# An antibody Fv against acylphosphatase

A proline in a surface loop of this Bacillota acylphosphatase is the site's landmark, with both chains of the starting antibody Fv gathered around it.

Target: MITLQLNVYGFVQGVGFRFFTQRLADSYGDLTGFVKNEMDGSVTIEVRGPKQSVMKFVEDVKRSPAPSGHVDRVSITEIVDEKSYNGFKVIGY

Starting Fv: VH: EVKLQESGGGLVQPGGSLKLSCATSGFDISEYFTYWVRQTPEKRLEWVAYISPGRGFTYYPDTVKGRFTISRDNAKNTLYLQMSRLKSEDTAMYYCARTSYDGGMAYWGQGTTVTVSS VL: DIVLTQSPSSLSASLGDTITITCHASQNDEIVLSWYQQKPGNIPKLLIYKTSSLHTGVPSRFSGSGSGTGFTLTISSLQPEDIATYYCQQVANEHLTFGGGTKLEIK

Computed backbone of the complex, before any changes:
Amino acid sequence: MITLQLNVYGFVQGVGFRFFTQRLADSYGDLTGFVKNEMDGSVTIEVRGPKQSVMKFVEDVKRSPAPSGHVDRVSITEIVDEKSYNGFKVIGY
Amino acid sequence: EVKLQESGGGLVQPGGSLKLSCATSGFDISEYFTYWVRQTPEKRLEWVAYISPGRGFTYYPDTVKGRFTISRDNAKNTLYLQMSRLKSEDTAMYYCARTSYDGGMAYWGQGTTVTVSS
Amino acid sequence: DIVLTQSPSSLSASLGDTITITCHASQNDEIVLSWYQQKPGNIPKLLIYKTSSLHTGVPSRFSGSGSGTGFTLTISSLQPEDIATYYCQQVANEHLTFGGGTKLEIK
């Protein structure tokens, strides 16, 4: 089990990015966390699960889960503190 | 440089099957959303499938779900649409398309005609 | 599915006019629109993406705007080559939908 924070930059707000990210995360069956918009136009994702699932999810995010979106860059930080999440949630509707 | 070309259209009876191909060049098909869109004789545009980059999640409207299957062969850089249990309402010009860097379907093929009639 | 309702279904205008085509979405789900032009006998061509951004090579007399459920395509200084059918399109949820089209004629 690992937990990553992803800071996602590009055209990632106003394109359903959070919705498609949630669907992507849910398709794995073993991922929890959240996705939220940031005031600078970026998106933050925290994702927790088995390492293989999390790393595949990260690669999918880099390709943009949203058809109308585009990802220019993803910054990845491991969260070493123990966190738990209730499912995978969209924050800030 | 970015090029898409559909093939495999034709005349088919109701209940029949047909497989469309979209040969692509100038880009890696696994890195972009790609689409099948049809235009009916009444000139309406209708989305019939798209496939995501990477893992290749597939999406369909209810009108074709369970009858149509989008797929791709990354090694051949080719997109496919397998159509089954065809109905007269499926008669259309079928286009394949790809998003631009900026979003939207900026690249379209010339289309292949599917006619479903008895 | 998010239903896109275009208005009007057809219109006739004079060269040099400014016209507006509307696209109404049945839900407010963080929608951005694309707009497409299809000239007679041709394939569809992307005009506008992200609601208001012009695709490369599109003249600046085309503009898009809107948010929520109401969106517009505006064509100013109407030219003969603008004879076409115009379609809006969205994919905010898994299902991609097009508007019914607006046929533009120039009298």
């Amino acid at each position: 089990m690992i937990t990553l924070q992803l800071n996602v930059y590009g055209f990632v707000q106003g394109v359903g990015f959070r919705f498609f990210t949630q669907r992507l995360a849910d398709s794995y069956g073993d991922l929890t966390g959240f996705v939220k918009n940031e005031m600078d136009g970026s998106v933050t994702i925290e994702v927790r699960g088995p390492k293989q699932s999390v790393m595949k999810f990260v690669e999918d995010v880099k390709r943009s889960p949203a058809p109308s979106g585009h990802v220019d860059r993803v910054s990845i930080t491991e969260i070493v503190d123990e966190k738990s999440y209730n499912g995978f949630k969209v924050i800030g509707y | 440089e970015v090029k898409l070309q559909e093939s495999g259209g034709g005349l088919v009876q109701p209940g029949g099957s047909l497989k469309l191909s979209c040969a692509t060049s100038g880009f890696d098909i696994s890195e972009y959303f790609t689409y099948w869109v049809r235009q009916t004789p009444e000139k309406r545009l209708e989305w019939v499938a798209y496939i995501s980059p990477g893992r290749g999640f597939t999406y369909y409207p209810d009108t074709v779900k369970g009858r149509f299957t989008i797929s791709r062969d990354n090694a051949k850089n080719t997109l496919y649409l397998q159509m089954s249990r065809l109905k007269s309402e499926d008669t259309a010009m079928y286009y394949c398309a790809r998003t631009s860097y900026d979003g939207g379907m900026a690249y379209w093929g010339q289309g292949t005609t599917v006619t479903v009639s008895s | 599915d998010i239903v896109l309702t275009q208005s009007p279904s057809s219109l006739s205008a004079s060269l040099g006019d400014t016209i507006t085509i509307t696209c109404h979405a049945s839900q407010n789900d963080e929608i951005v629109l694309s707009w497409y032009q299809q000239k007679p006998g041709n394939i569809p061509k992307l005009l506008i993406y992200k609601t208001s951004s012009l695709h490369t090579g599109v003249p600046s007399r085309f503009s898009g705007s809107g948010s929520g459920t109401g969106f517009t395509l505006t064509i100013s200084s109407l030219q003969p080559e603008d004879i076409a059918t115009y379609y809006c399109q969205q994919v905010a949820n898994e299902h991609l939908t097009f508007g019914g089209g607006t046929k533009l004629e120039i009298k």

That proline is the target's Pro67. The site also takes in a helical face running from Phe19 to Tyr28, a second helix bearing Asp60 and Arg63, and His70 on a strand. Numbering is sequential along each chain and follows no antibody scheme.

All structures and outcomes here are computed, and none has been confirmed by experiment. Each mutant is built from, and compared with, the best design so far, called the reference.

## Heavy-chain Arg55→Trp, Thr99→Leu, Tyr101→Ser; light-chain Val91→Phe

If the Fv takes heavy-chain Arg55→Trp, Thr99→Leu and Tyr101→Ser with light-chain Val91→Phe, its complex is predicted to form less readily. In the reference, Arg55 in CDR-H2 hydrogen-bonds to the target's Tyr28 and Tyr101 to its His70, while Val91 and, marginally, Thr99 meet its Pro67. The mutant has no reliable placement, and no single swap can be blamed.

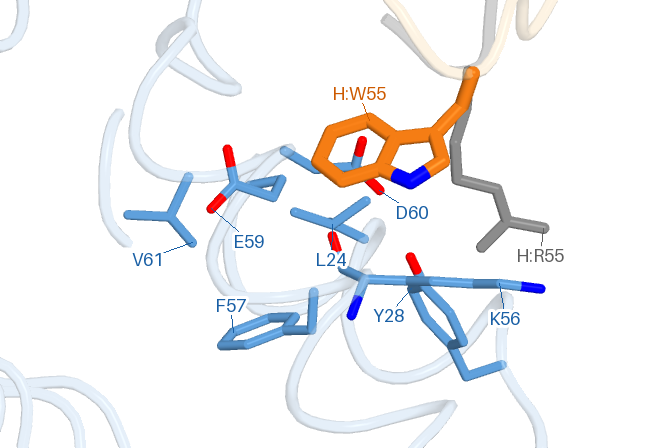
Heavy-chain Arg55→Trp, overlaid on the earlier pose near target Tyr28 and Asp60, with the old side chain gray, the new orange and target residues blue. In every panel, a dashed line is a polar contact in that particular model; the discussion ignores those that don't recur across predictions.

## Heavy-chain Phe33→Ile, Tyr101→Met; light-chain Asn93→Gln, Glu94→Asp

With heavy-chain Phe33→Ile and Tyr101→Met plus light-chain Asn93→Gln and Glu94→Asp, the Fv is a weaker predicted binder. The swaps remove rings lying against the target's Pro67 loop and His70, alter two neighbors of its Phe19, and shorten the acid paired with its Arg23. The new pose is too uncertain to separate these effects.

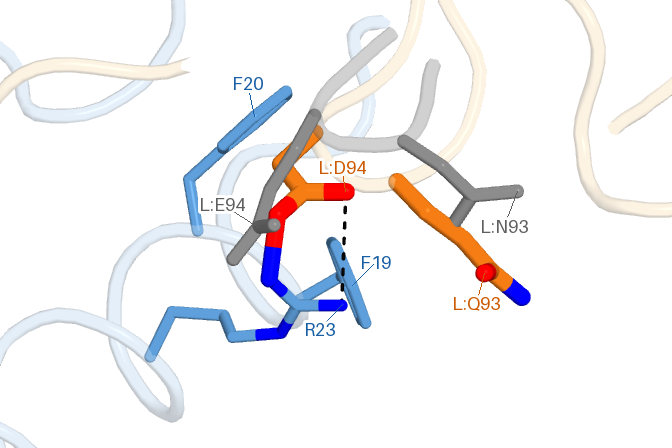
Light-chain Glu94→Asp and Asn93→Gln beside target Phe19, Phe20 and Arg23.

## Heavy-chain Phe33→Tyr

Heavy-chain Phe33→Tyr yields a looser binder in the model. This CDR-H1 ring rests on the target's Pro65, Ala66 and Pro67, a natural pairing because aromatic faces stack well against proline. Tyrosine adds only a hydroxyl, yet leaves the docking unresolved. The hydroxyl may lack room or a partner.

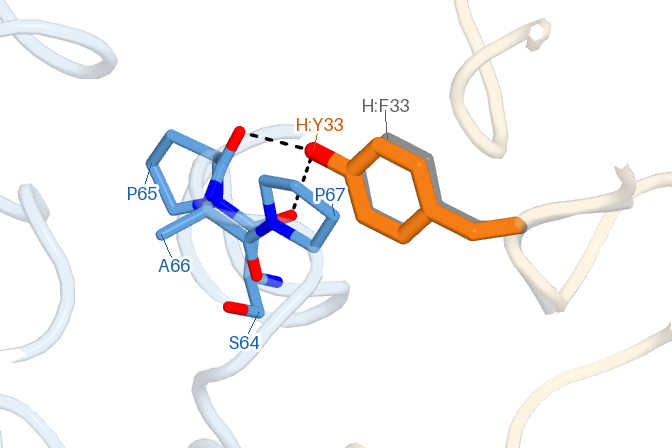
Heavy-chain Phe33→Tyr at the target loop from Ser64 to Pro67.

## Heavy-chain Ser30→Trp, Arg55→Trp, Phe57→Trp; light-chain Asn93→Val

Together, heavy-chain Ser30→Trp, Arg55→Trp and Phe57→Trp and light-chain Asn93→Val are predicted to be detrimental to binding. In the reference, Ser30 grazes the target's Arg63, Phe57 lies on its Leu24 and Ser27, and Asn93 meets its Phe19. No dependable pose emerges. Three tryptophans may crowd the helices, though losing Arg55 could also matter.

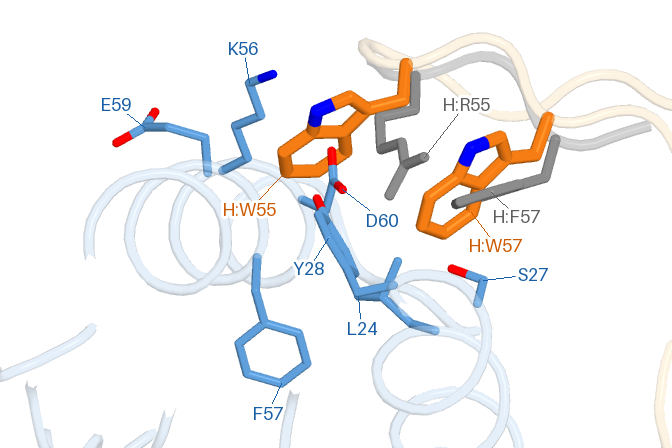
Heavy-chain Arg55→Trp and Phe57→Trp, overlaid on the earlier pose near target Leu24, Ser27 and Tyr28.

## Light-chain Val32→Asp

The light-chain Val32→Asp mutant is expected to perform worse than the reference. This CDR-L1 valine covers the target's Gly14 and Val15, and the aspartate version finds no convincing fit. A carboxylate there would probably shed water without gaining a compensating charge.

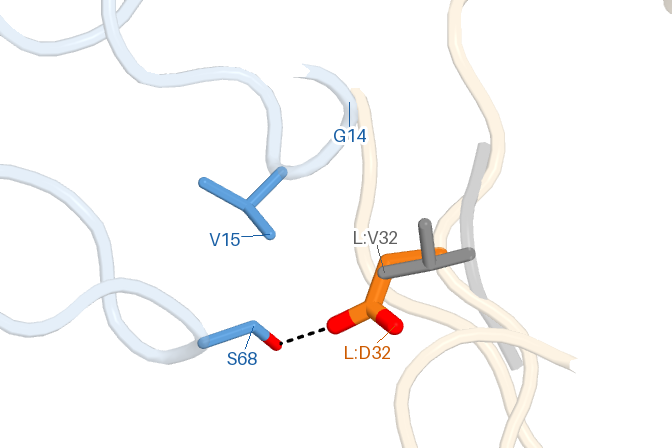
Light-chain Val32→Asp near target Gly14, Val15 and Ser68.

## Heavy-chain Phe33→Trp, Arg55→Gly, Tyr101→Arg; light-chain Val91→Leu

Given heavy-chain Phe33→Trp, Arg55→Gly and Tyr101→Arg with light-chain Val91→Leu, the complex is predicted to form about as readily as before. Trp33 still covers the target's proline loop, Leu91 still meets Pro67, and Arg101 bonds to His70 through its own backbone. Gly55 makes no lasting contact.

Elsewhere, heavy-chain Tyr50 gains the target's Phe20, while heavy-chain Glu31 loses its salt bridge to Arg63 and Pro53 its packing there. Gains and losses may cancel. The starting Fv remains the reference.

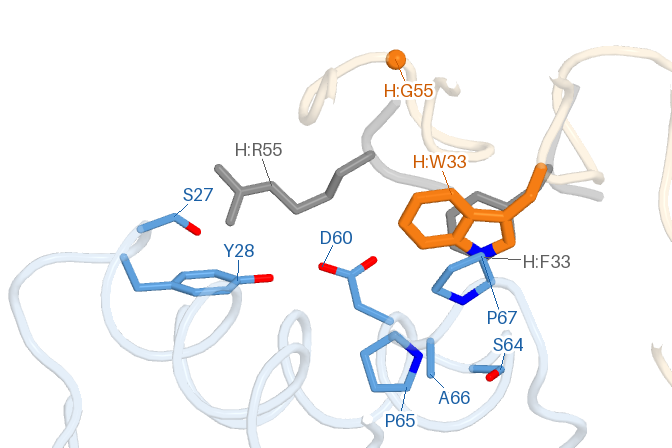
Heavy-chain Phe33→Trp and Arg55→Gly with target Tyr28, Asp60 and Ser64 to Pro67.

## Heavy-chain Tyr101→Phe

As a variant of the reference, heavy-chain Tyr101→Phe is a comparably effective binder in the prediction. The CDR-H3 ring still lies against the target's His70, and its backbone supplies a hydrogen bond. The hydroxyl therefore seems dispensable, but the swap offers no gain and is not kept.

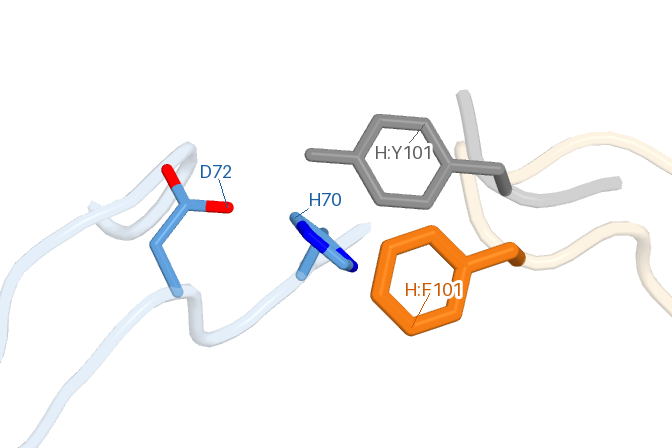
Heavy-chain Tyr101→Phe beside target His70 and Asp72.

## Heavy-chain Pro53→Gly, Gly54→Thr, Thr99→Leu, Gly103→Ala

Combining heavy-chain Pro53→Gly, Gly54→Thr, Thr99→Leu and Gly103→Ala gives a looser predicted binder. Pro53 sits against the target's Arg63 in the reference, while the other three only brush the surface. The mutant's placement is uncertain. Exchanging prolines and glycines changes backbone freedom, so the CDR loops may be reshaped.

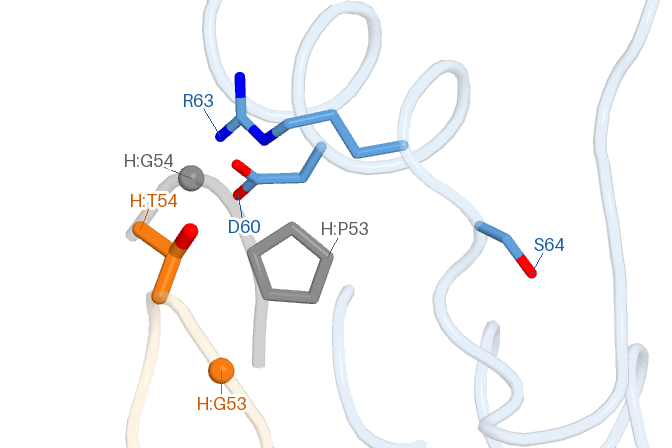
Heavy-chain Gly54→Thr and Pro53→Gly near target Asp60, Arg63 and Ser64.

## Heavy-chain Phe33→Trp, Gly54→Arg, Asp102→Gly; light-chain Ile31→Ala

Applied together, heavy-chain Phe33→Trp, Gly54→Arg and Asp102→Gly and light-chain Ile31→Ala are predicted to benefit binding. Trp33 keeps the proline-loop contacts and hydrogen-bonds to the backbone of the target's Ser64, something phenylalanine's ring cannot do. Where glycine made only glancing contact, Arg54 lies along the target's Glu59, Asp60 and Arg63 and forms a salt bridge with Asp60. Gly102 and Ala31 remain peripheral.

Heavy-chain Arg55 gains a bond to the target's Ser27 backbone. Light-chain Val32 gains a backbone bond to Gly14 and light-chain Glu94 reaches Phe20, although light-chain Glu30 loses its salt bridge to the target's Arg18. The improvement belongs to the set, and all four swaps enter the new reference.

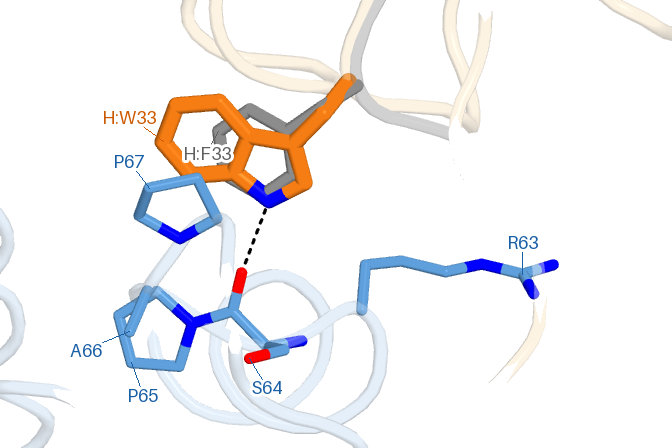
Heavy-chain Phe33→Trp beside target Arg63 to Pro67.

## Light-chain Glu94→Leu

Against the target, the light-chain Glu94→Leu mutant is predicted to perform far worse than the reference. This CDR-L3 glutamate lies against the target's Phe20 and pairs with its Arg23. Leucine could offer nonpolar contact but no charge, and no credible pose results. The salt bridge is probably an important anchor.

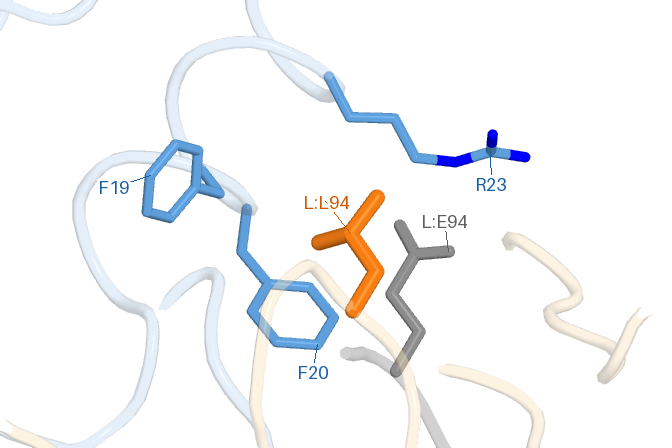
Light-chain Glu94→Leu near target Phe19, Phe20 and Arg23.

## Heavy-chain Arg55→Phe

With heavy-chain Arg55→Phe, the complex is expected to form far less readily. Arginine hydrogen-bonds to both the side chain and backbone of the target's Ser27 while lying against Tyr28 and Asp60. The mutant cannot be placed reliably, plausibly because a rigid ring supplies neither those bonds nor arginine's flexible reach.

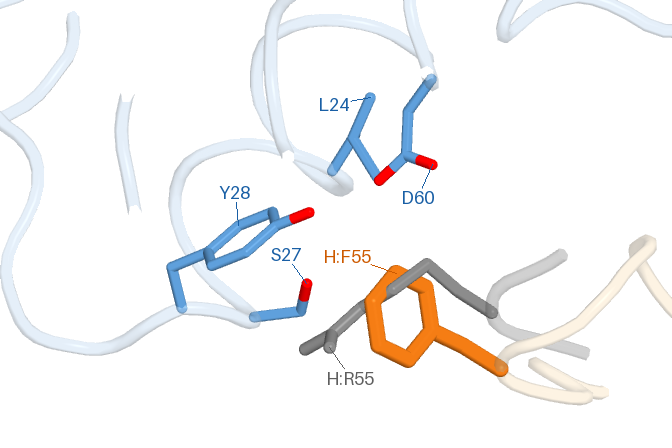
Heavy-chain Arg55→Phe among target Leu24, Ser27, Tyr28 and Asp60.

## Heavy-chain Arg54→Asn

The heavy-chain Arg54→Asn mutant is a weaker binder than the reference in the model. Asparagine hydrogen-bonds to the target's Asp60 and still touches Arg63, but gives up the salt bridge and the Glu59 contact. A new bond from heavy-chain Tyr101 to the target's Asp72 does not compensate. This isolated swap suggests that arginine's charge and length both suit the acidic patch.

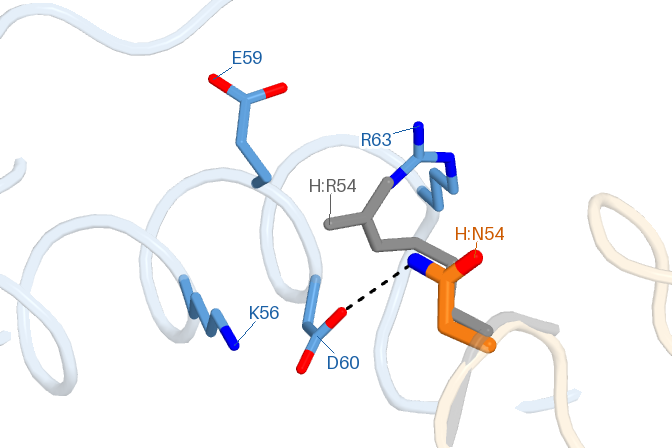
Heavy-chain Arg54→Asn near target Glu59, Asp60 and Arg63.

## Heavy-chain Arg55→Gly

Heavy-chain Arg55→Gly, made alone, yields a looser predicted binder. The contacts with the target's Ser27, Tyr28 and Asp60 disappear, and neighboring Arg54 slips off Glu59. Other swaps may have masked this cost in the earlier mutant carrying Gly55. Glycine fares less badly than phenylalanine, suggesting that an ill-fitting ring costs more than a gap.

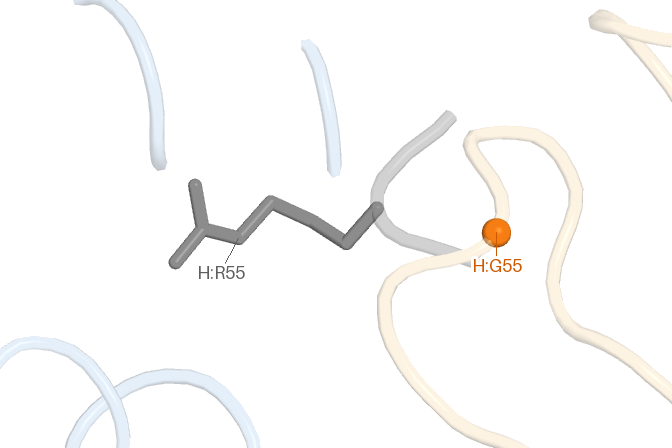
Heavy-chain Arg55→Gly, with the old binder overlaid on the new pose and no target residue near enough to draw.

## Heavy-chain Phe57→Leu

Applied to the reference, heavy-chain Phe57→Leu is predicted to be highly beneficial for binding. Leucine touches the same target residues as phenylalanine, Leu24 and Ser27, so its own contacts do not explain the gain.

The smaller side chain may let the Fv seat better: heavy-chain Arg55 now reaches the target's Leu24, and light-chain Val91 its Phe20. In exchange, heavy-chain Glu31 loses its packing on the target's Arg63, and heavy-chain Arg54 comes near that like charge. This mutant becomes the reference.

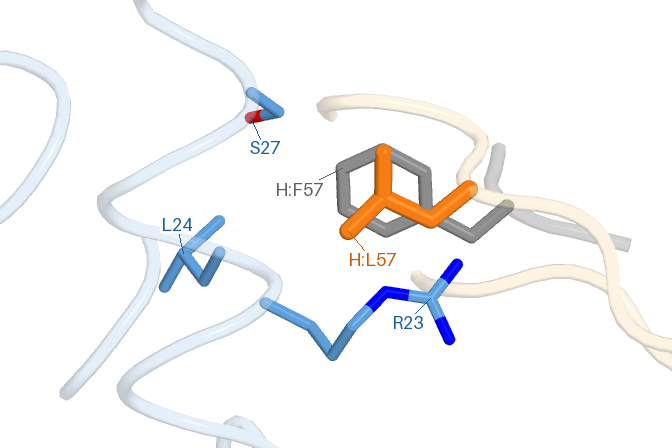
Heavy-chain Phe57→Leu beside target Arg23, Leu24 and Ser27.

## Heavy-chain Tyr50→Arg, Arg55→Asn, Leu57→Thr; light-chain Asn93→Gly

The mutant with heavy-chain Tyr50→Arg, Arg55→Asn and Leu57→Thr and light-chain Asn93→Gly is predicted to perform far worse than the reference. Tyr50 spans the target's Phe20 and Pro67, Arg55 and Leu57 share its Leu24 and Ser27, and Asn93 just skims its Phe19. The mutant has no settled pose. Lost nonpolar cover is a plausible cause, though the swaps cannot be separated.

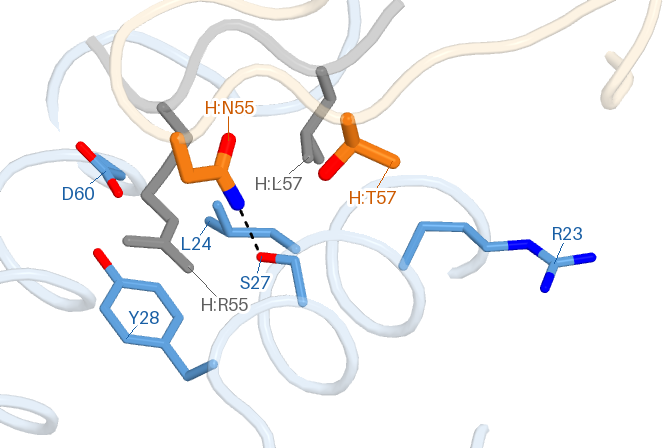
Heavy-chain Arg55→Asn and Leu57→Thr near target Leu24, Ser27 and Tyr28.

## Heavy-chain Trp33→Phe, Arg55→Tyr, Leu57→Glu; light-chain Glu94→Tyr

If the reference takes heavy-chain Trp33→Phe, Arg55→Tyr and Leu57→Glu with light-chain Glu94→Tyr, the complex is expected to form far less readily. The swaps remove the donor to the target's Ser64, replace the arginine at its Ser27, put a charge by its Leu24 and take away its Arg23's partner. Any of these might contribute, and no trustworthy pose is available to tell them apart.

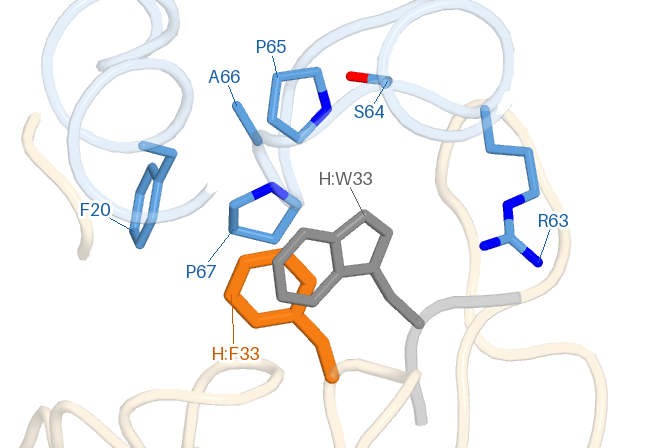
Heavy-chain Trp33→Phe near target Phe20 and Arg63 to Pro67.

## What the target asks of a binder

The best design carries heavy-chain Phe33→Trp, Gly54→Arg, Phe57→Leu and Asp102→Gly with light-chain Ile31→Ala. It has a confidently modelled interface and is predicted to bind far better than the starting Fv.

Final Fv: VH: EVKLQESGGGLVQPGGSLKLSCATSGFDISEYWTYWVRQTPEKRLEWVAYISPRRGLTYYPDTVKGRFTISRDNAKNTLYLQMSRLKSEDTAMYYCARTSYGGGMAYWGQGTTVTVSS VL: DIVLTQSPSSLSASLGDTITITCHASQNDEAVLSWYQQKPGNIPKLLIYKTSSLHTGVPSRFSGSGSGTGFTLTISSLQPEDIATYYCQQVANEHLTFGGGTKLEIK

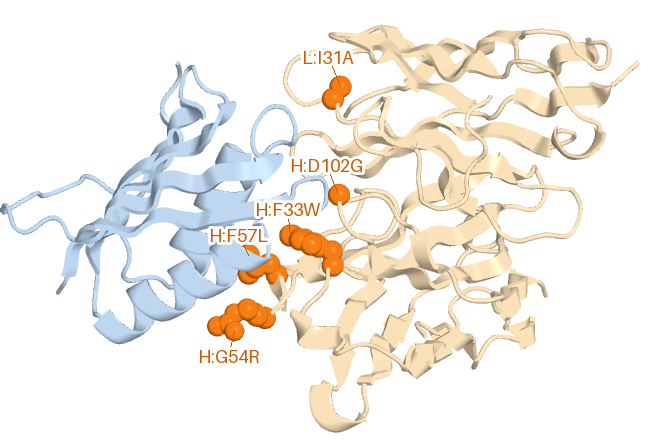
The final complex, with the target pale blue, the Fv pale orange and side chains that differ from the start as orange spheres.

On the heavy chain, the predictions favor Arg54 against the target's Asp60, Arg55 bonding to its Ser27, and a compact Leu57 on its Leu24. Trp33 covers the target's proline loop and bonds to Ser64, though its benefit is never tested alone. Tyr50 spans the target's Phe20 and Pro67, Glu31 pairs with Arg63, and either tyrosine or phenylalanine at position 101 suits His70.

On the light chain, they favor Glu94 opposite the target's Arg23 and a nonpolar Val32 by its Val15. They argue against aspartate or leucine at light-chain positions 32 and 94 respectively, and against tyrosine at heavy-chain 33, asparagine at heavy-chain 54, and a ring or a gap at heavy-chain 55.